Interviewer: What is the target, and what are the two starting sequences? I have them here.
Target sequence: MKTLLFLLPLLFISCGTAHDTSIAAHTNEVRQWANDKQFTIESQWATPQTGNRINLIGNANHLTFKNDTVSAYLPFFGERHSGNVFDGGAIEFEGVPKDLQTKYNQKKNAAIITFDISEKGEHYQVSVTLYGNKNSHISVNSSQRDFMGYDGRVSALSETEN
Starting binder sequence: QVQLQESGGGLVQAGGSLRLSCAASGTTDSILFSGWYRQAPGKEREFVATINLFGSTNYADSVKGRFTISRDNAKNTVYLQMNSLKPEDTAVYYCAVTVLDGFAEQYWGQGTQVTVSS

Predicted structure:
Amino acid sequence: MKTLLFLLPLLFISCGTAHDTSIAAHTNEVRQWANDKQFTIESQWATPQTGNRINLIGNANHLTFKNDTVSAYLPFFGERHSGNVFDGGAIEFEGVPKDLQTKYNQKKNAAIITFDISEKGEHYQVSVTLYGNKNSHISVNSSQRDFMGYDGRVSALSETEN
Amino acid sequence: QVQLQESGGGLVQAGGSLRLSCAASGTTDSILFSGWYRQAPGKEREFVATINLFGSTNYADSVKGRFTISRDNAKNTVYLQMNSLKPEDTAVYYCAVTVLDGFAEQYWGQGTQVTVSS
Repeated sequence: MKTLLFLLPLLFISCGTAHDTSIAAHTNEVRQWANDKQFTIESQWATPQTGNRINLIGNANHLTFKNDTVSAYLPFFGERHSGNVFDGGAIEFEGVPKDLQTKYNQKKNAAIITFDISEKGEHYQVSVTLYGNKNSHISVNSSQRDFMGYDGRVSALSETEN
Repeated sequence: QVQLQESGGGLVQAGGSLRLSCAASGTTDSILFSGWYRQAPGKEREFVATINLFGSTNYADSVKGRFTISRDNAKNTVYLQMNSLKPEDTAVYYCAVTVLDGFAEQYWGQGTQVTVSS
């Protein structure tokens, strides 16, 4: 508030709230996390390729970008194309993402991040969408499994400093 | 609410070429991935190729160097150029797209037959 009060005397030509620091900070917050690749997602819902959406409350899950590395633990509820019934093998990966790209979609107020990553001989093609209201979506295509979608919330990394 | 129409399948001799097309209609602004899959009789469905919204591509090892996926955004159409075809490429080819509009859904075409004779 002192900083905002200090700026008010200097806004002689401003449209009052055109770049209100608090509004700009909220709008920029998710964009900054997406650009910095420093955030974590916890999902509430999994959507398998077929069947009903599944509530993930009480099930540990994440997708996290930190220090040029992406890691994920995402419960899987679909089928593998090998014909085996999938019964609890999660989608897990950790490593340096390949073909990492980020685009901001102004109409949807969302950052869209895509990357590829391989783990244990399986190739994943991932899309992460971070909305300005901090809702999130993760889409996972796999060379070996049904498509999976995950919907939840993005937050800053709460890591302690150095 | 996406419909997919595949075309371009048929009978071709080994060493020949085919180009498959997958035209998407409906709400196509939110496509994240487009891809081709195939299934031969008595076998599991097999990944062939994908292209994401940024144009990044991936291929199954069995088709690398012979097949090329591409996209024409103006026509909402994805292509699979198949060169140096082998009898082992004989399958029904399906296109699929992943759409995010509120939540993610995957839509599939009905398939087009590709038959490669020796």

Designer: The target is a DUF4251 domain-containing protein from Flavobacteriaceae, and the sequence may be just one domain of it. The binder is a nanobody, numbered sequentially along the chain shown. Everything I describe, structures and binding effects alike, is computed; nothing here has been measured.

Interviewer: What does the site look like?

Designer: It is mostly strands, with loops at the edges. Many target residues there are polar, such as T114, Q125 and T129, with aromatic or greasy ones like I112 and F147 among them. Target K108 adds positive charge at one end, near the binder's CDR1. CDR2 lies along Q101, K103, I112 and T114, while CDR3 reaches T129, H137 and F147. The framework contributes too: binder R45 pairs with target D146. The starting design is our first reference.

Interviewer: Give a verdict on L53F, in CDR2: tighter, looser, or same binding?

Designer: Tighter, by prediction, so this mutant becomes the reference. L53 rests against target I112, and F53 keeps that contact. Its neighbour F54 also picks up T102, and Q106 in CDR3 gains Q49. A likely reason is that the larger aromatic ring offers more greasy surface to I112.

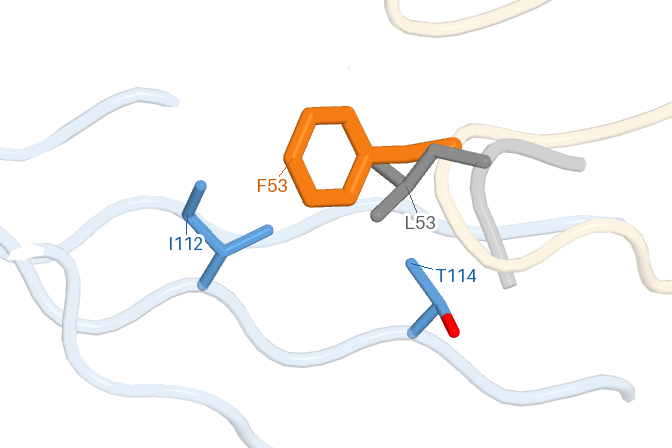
Close-up of L53F beside target residues I112 and T114, with the old side chain in gray, the new one in orange and the target's residues in blue. Throughout, dashed lines are the polar contacts of just the one model drawn; the description keeps to bonds found in a majority of the models.

Interviewer: Next is S30R, in CDR1. Would you expect it to loosen this binder's hold on the target?

Designer: Yes, it loosens it a great deal in the predictions, and the reference stays. S30 hydrogen-bonds to target K108. With R30, the model doesn't settle on a way of binding, so there are no new contacts to read. My inference is charge: arginine and lysine are both positive and repel each other.

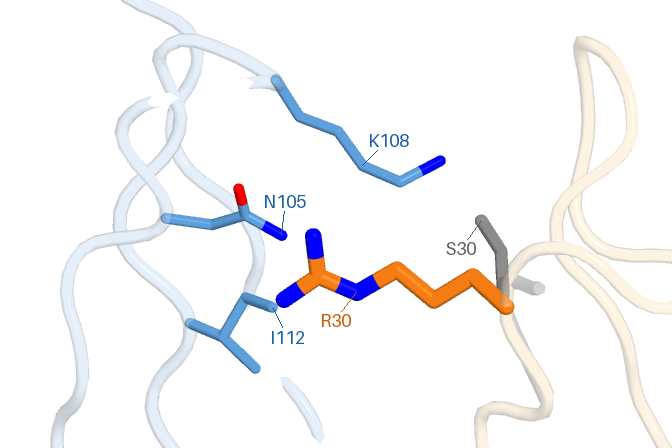
Close-up of S30R laid onto the earlier design's pose, with target residues N105, K108 and I112.

Interviewer: With respect to the target, would you kindly let me know whether the double mutant N58G, in CDR2, plus G102L, in CDR3, is predicted to be an improvement on the reference?

Designer: No, a large step backward, so the reference is kept. N58 hydrogen-bonds to target D116 and H123 and also rests on H123 and Q125. G102 only grazes D151. The mutant yields no dependable pose. Glycine has no side chain to replace what N58 does, which probably hurts, but the changes come together, so L102 may share the blame.

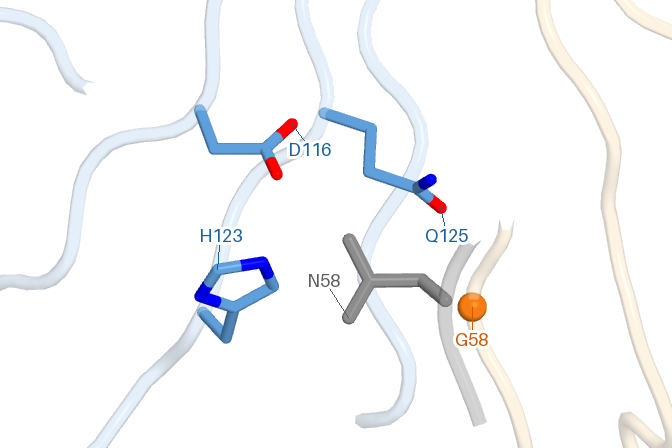
Close-up of N58G, with target residues D116, H123 and Q125.

Interviewer: Evaluate D29W, in CDR1: better binder, worse binder, or equivalent?

Designer: Much worse binder, as predicted, and the reference doesn't move. D29 has only a faint touch on target K108. W29 gains contact with N105, K108 and I112, yet S30 loses its hydrogen bond to K108 and Q106 loses Q49. One plausible factor is the loss of a negative charge near a lysine, though the contacts alone don't account for so large a drop.

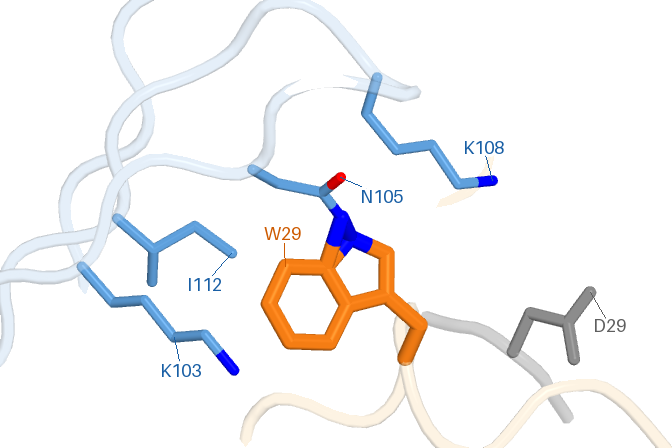
Close-up of D29W, with target residues K103, N105, K108 and I112.

Interviewer: Give a verdict on T50K, in CDR2: tighter, looser, or same binding?

Designer: Much looser, according to the model, so this change is dropped. T50 is a small polar residue that hydrogen-bonds to target Q125. No reliable pose emerges with K50. I infer that the long, charged side chain is hard to fit where a small one sits.

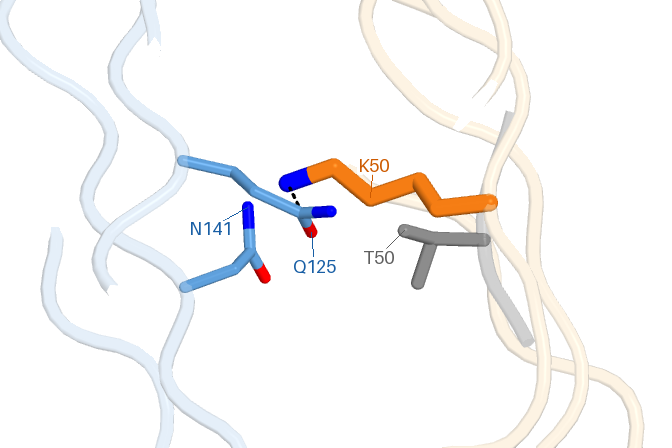
Close-up of T50K, with target residues Q125 and N141.

Interviewer: Back to position 29, with D29Y this time. Would you expect it to loosen this binder's hold on the target?

Designer: Yes, the predicted hold is plainly looser, and the reference remains. D29's faint touch on target K108 disappears, Y29 finds no lasting partner, and Q106 again loses Q49. As with W29, a neutral aromatic replaces a negative charge near K108, which may be part of the cost.

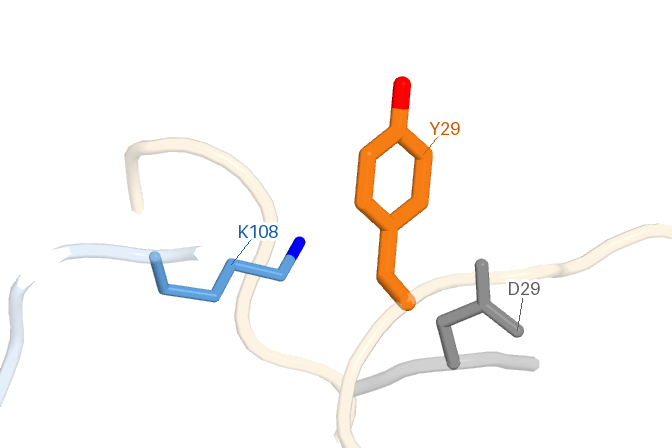
Close-up of D29Y, with target residue K108.

Interviewer: With respect to the target, would you kindly let me know whether the F103G variant, in CDR3, is predicted to be an improvement on the reference?

Designer: No, a big step backward, and the reference stands. F103 sits against target W45, R53 and D151. With G103 the model can't place the binder convincingly. The simplest inference is that removing the whole side chain removes its greasy contact surface.

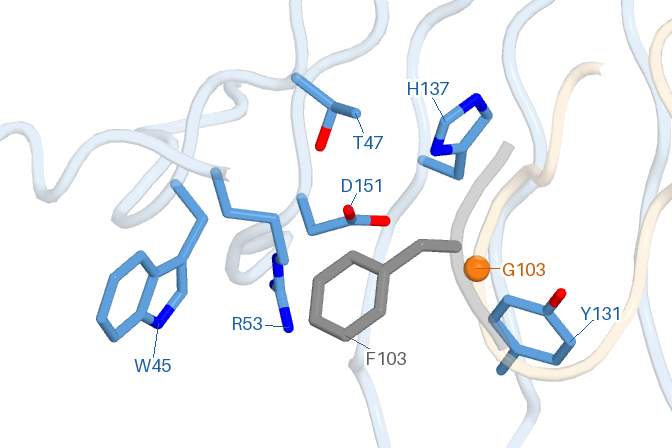
Close-up of F103G, with target residues W45, T47, R53, Y131, H137 and D151.

Interviewer: Evaluate F103Q at the same position: better binder, worse binder, or equivalent?

Designer: Much worse binder, again by prediction, so F103 stays in the reference. Its contacts with target W45, R53 and D151 are at stake here too, and Q103 gives no trustworthy pose. Glutamine does have some length, so size isn't the only issue; its polar character probably suits W45 less well than phenylalanine does.

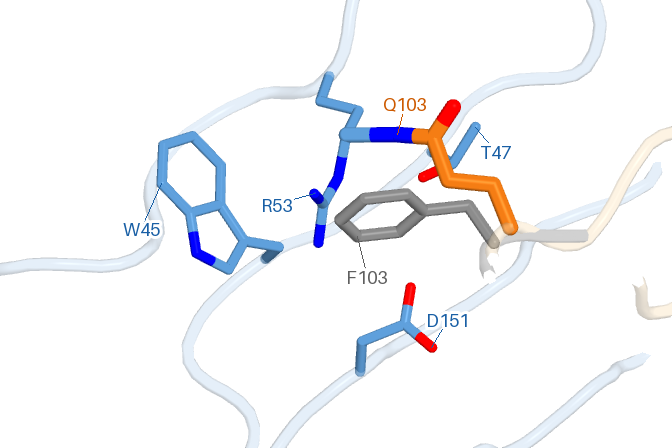
Close-up of F103Q, with target residues W45, T47, R53 and D151.

Interviewer: Give a verdict on L100W, in CDR3: tighter, looser, or same binding?

Designer: Much looser in the predictions, and the reference holds. L100 nestles against target T129 and H137. With W100 the pose becomes uncertain, so its contacts can't be compared. Tryptophan is greasy as well but far bulkier, so I suspect that there is too little room for it.

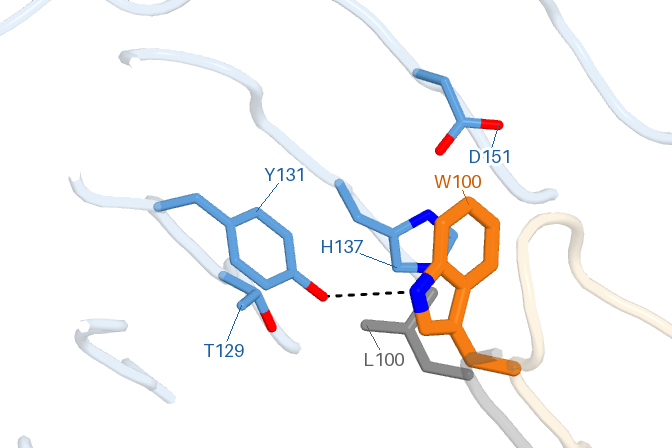
Close-up of L100W, with target residues T129, Y131, H137 and D151.

Interviewer: Now two CDR3 changes together, F103V and E105Y. Would you expect the pair to loosen this binder's hold on the target?

Designer: No, the pair is predicted to tighten it, and this mutant becomes the reference. V103 touches target T47 and R53, giving up W45 and D151. Neither E105 nor Y105 makes a steady contact, and Q106 loses Q49. The contacts don't explain the gain, and nothing here tells us which change earns it.

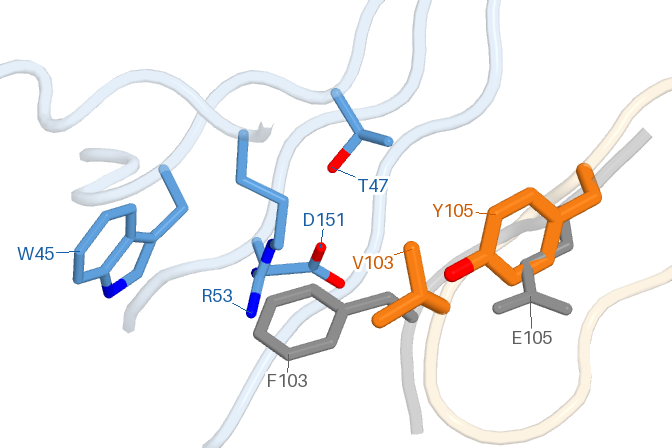
Close-up of F103V and E105Y, with target residues W45, T47, R53 and D151.

Interviewer: With respect to the target, would you kindly let me know whether the F54V variant, in CDR2, is predicted to be an improvement on the reference?

Designer: No, a large step backward, so F54 stays. It is a busy residue, touching target Q101, T102, K103, I112 and T114. V54 leaves the model without a clear pose. Valine is still greasy, but it is smaller and has no ring, so it probably can't cover the same area.

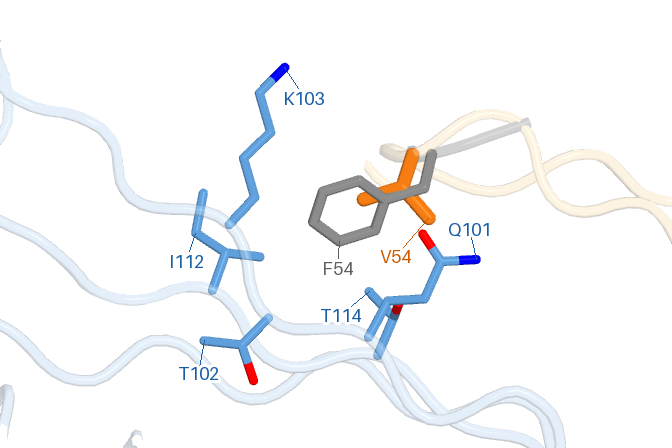
Close-up of F54V, with target residues Q101, T102, K103, I112 and T114.

Interviewer: Evaluate S30I, in CDR1: better binder, worse binder, or equivalent?

Designer: Equivalent, as far as the predictions can tell, and the reference keeps S30. The hydrogen bond to target K108 gives way to greasy contact with K108 and I112. Elsewhere A104 gains H137 while V103 loses R53. It looks like a trade of one kind of contact for another.

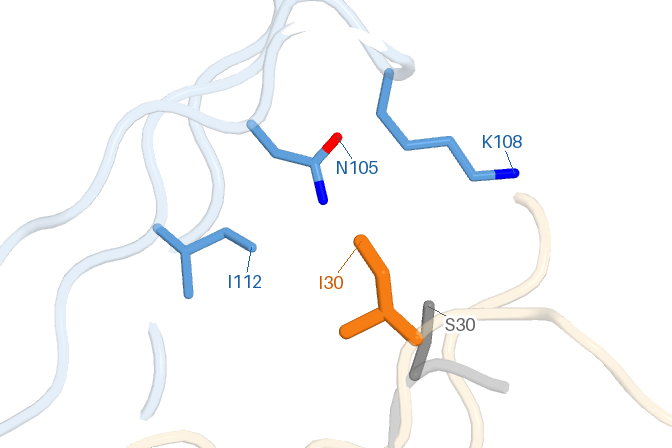
Close-up of S30I, with target residues N105, K108 and I112.

Interviewer: Give a verdict on A104I, in CDR3: tighter, looser, or same binding?

Designer: Much looser, the model says, so the reference is unchanged. A104 touches only target F147, whereas I104 reaches H137, I138, S139, F147 and G149. That sounds like a gain, but F33 loses S139, F47 loses S143 and V103 loses T47. The added bulk may push neighbouring parts of the binder out of place.

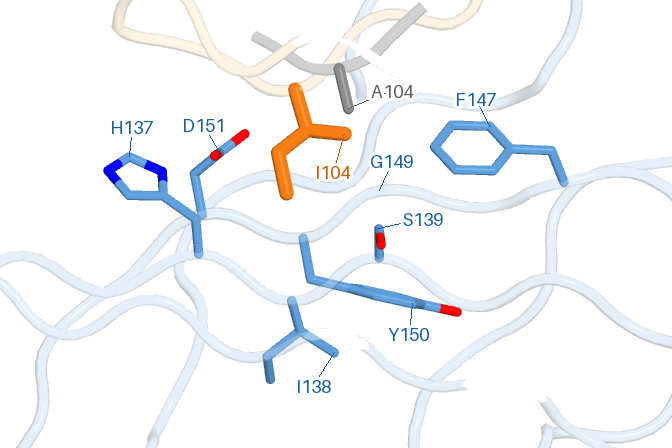
Close-up of A104I, with target residues H137, I138, S139, F147, G149, Y150 and D151.

Interviewer: Then V103R, also in CDR3. Would you expect it to loosen this binder's hold on the target?

Designer: Yes, the predicted hold loosens greatly, and V103 remains in the reference. V103 rests on target T47 and R53. R103 keeps R53 but loses T47, and it brings two positive charges close together, which is a likely reason for the drop. A new salt bridge between the binder's D29 and target K108 doesn't make up for it.

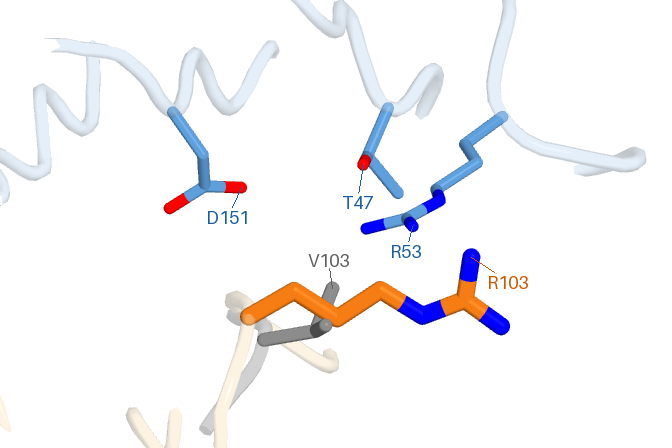
Close-up of V103R, with target residues T47, R53 and D151.

Interviewer: With respect to the target, would you kindly let me know whether the F54R variant is predicted to be an improvement on the reference?

Designer: No, a large step backward, and the reference keeps F54. That ring's contacts run from target Q101 to T114, and with R54 no pose stands out. Arginine is long enough to reach, but it is charged, not greasy, and K103 nearby is positive too. That mismatch is my best inference.

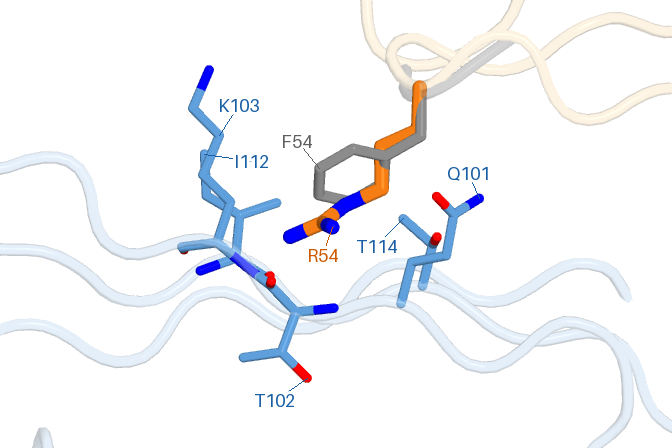
Close-up of F54R laid onto the earlier design's pose, with target residues Q101, T102, K103, I112 and T114.

Interviewer: Evaluate S30D, in CDR1: better binder, worse binder, or equivalent?

Designer: Better binder, by prediction, and it becomes the reference. S30's hydrogen bond to target K108 is replaced by a salt bridge from D30 to the same lysine. F54 loses its contact with I112 along the way. Opposite charges attract, which fits the gain.

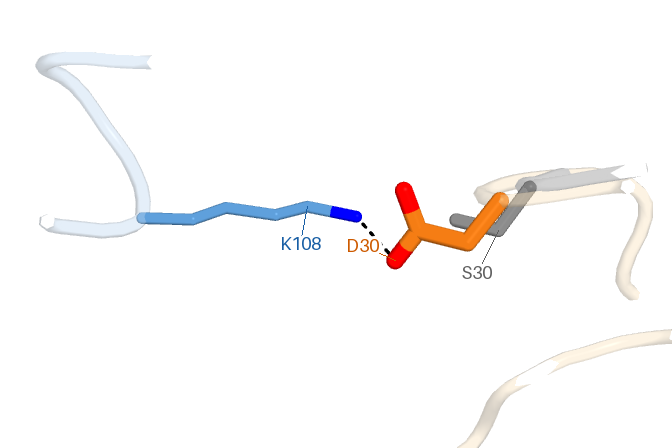
Close-up of S30D, with target residue K108.

Interviewer: Give a verdict on T50G, in CDR2: tighter, looser, or same binding?

Designer: Tighter, in the predictions, so this mutant is the new reference. T50 gives up its hydrogen bond to target Q125, and G50 merely brushes that residue. In return R45 packs against H81, F54 regains I112 and S56 hydrogen-bonds to D99. But D30 no longer packs on K108, and F33 loses V126 and S127. Perhaps less bulk at position 50 lets the neighbours settle better, though the contacts don't prove it.

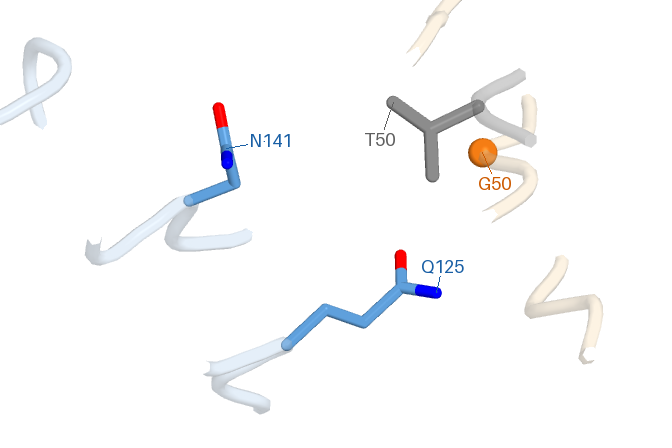
Close-up of T50G, with target residues Q125 and N141.

Interviewer: So where does the design end up?

Designer: That reference is the overall best, and it is predicted to bind far better than the starting design. It carries S30D, T50G, L53F, F103V and E105Y.
Final binder sequence: QVQLQESGGGLVQAGGSLRLSCAASGTTDDILFSGWYRQAPGKEREFVAGINFFGSTNYADSVKGRFTISRDNAKNTVYLQMNSLKPEDTAVYYCAVTVLDGVAYQYWGQGTQVTVSS

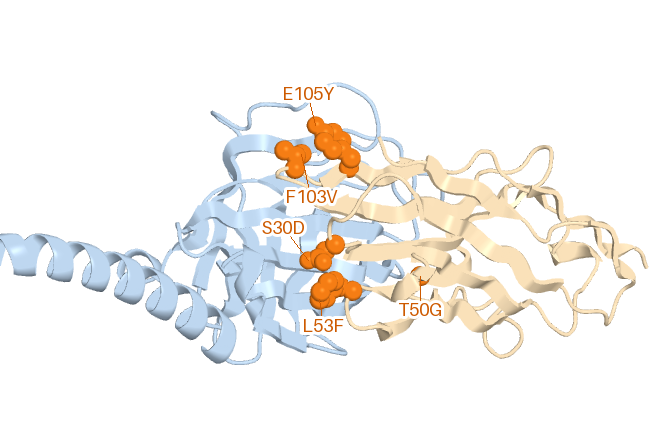
The whole final complex, with the target in pale blue, the binder in pale orange and the side chains that differ from the start as orange spheres.

Interviewer: What does this target want from a binder?

Designer: The predictions favor an aromatic pair in CDR2. F54 spans target Q101 to T114, and neither valine nor arginine replaces it; F53 covers I112. Position 50 favors something very small, and lysine fails there. N58 is best left alone, since it contacts H123 and Q125, though its only test also changes G102.

In CDR3, keep L100 against T129 and H137, and keep A104 small beside H137 and F147. Position 103 favors a greasy side chain near T47 and R53: glycine, glutamine and arginine all do badly. Valine does well there, but only alongside Y105, so the credit stays shared. Y105 does touch T47 in the final model.

Near K108, avoid positive charge. Aspartate at 30 is favored, isoleucine merely matches serine, and D29 shouldn't become a large aromatic. One doubt remains: D30 has no steady contact with K108 in the final model, so that salt bridge may not last. In the framework, R45 is worth keeping for H81 and D146, although no mutant tests it.

The broad lesson is that extra contacts don't guarantee a better prediction. W29 and I104 both gain contacts of their own while the binder loses others, and both are predicted to bind much worse.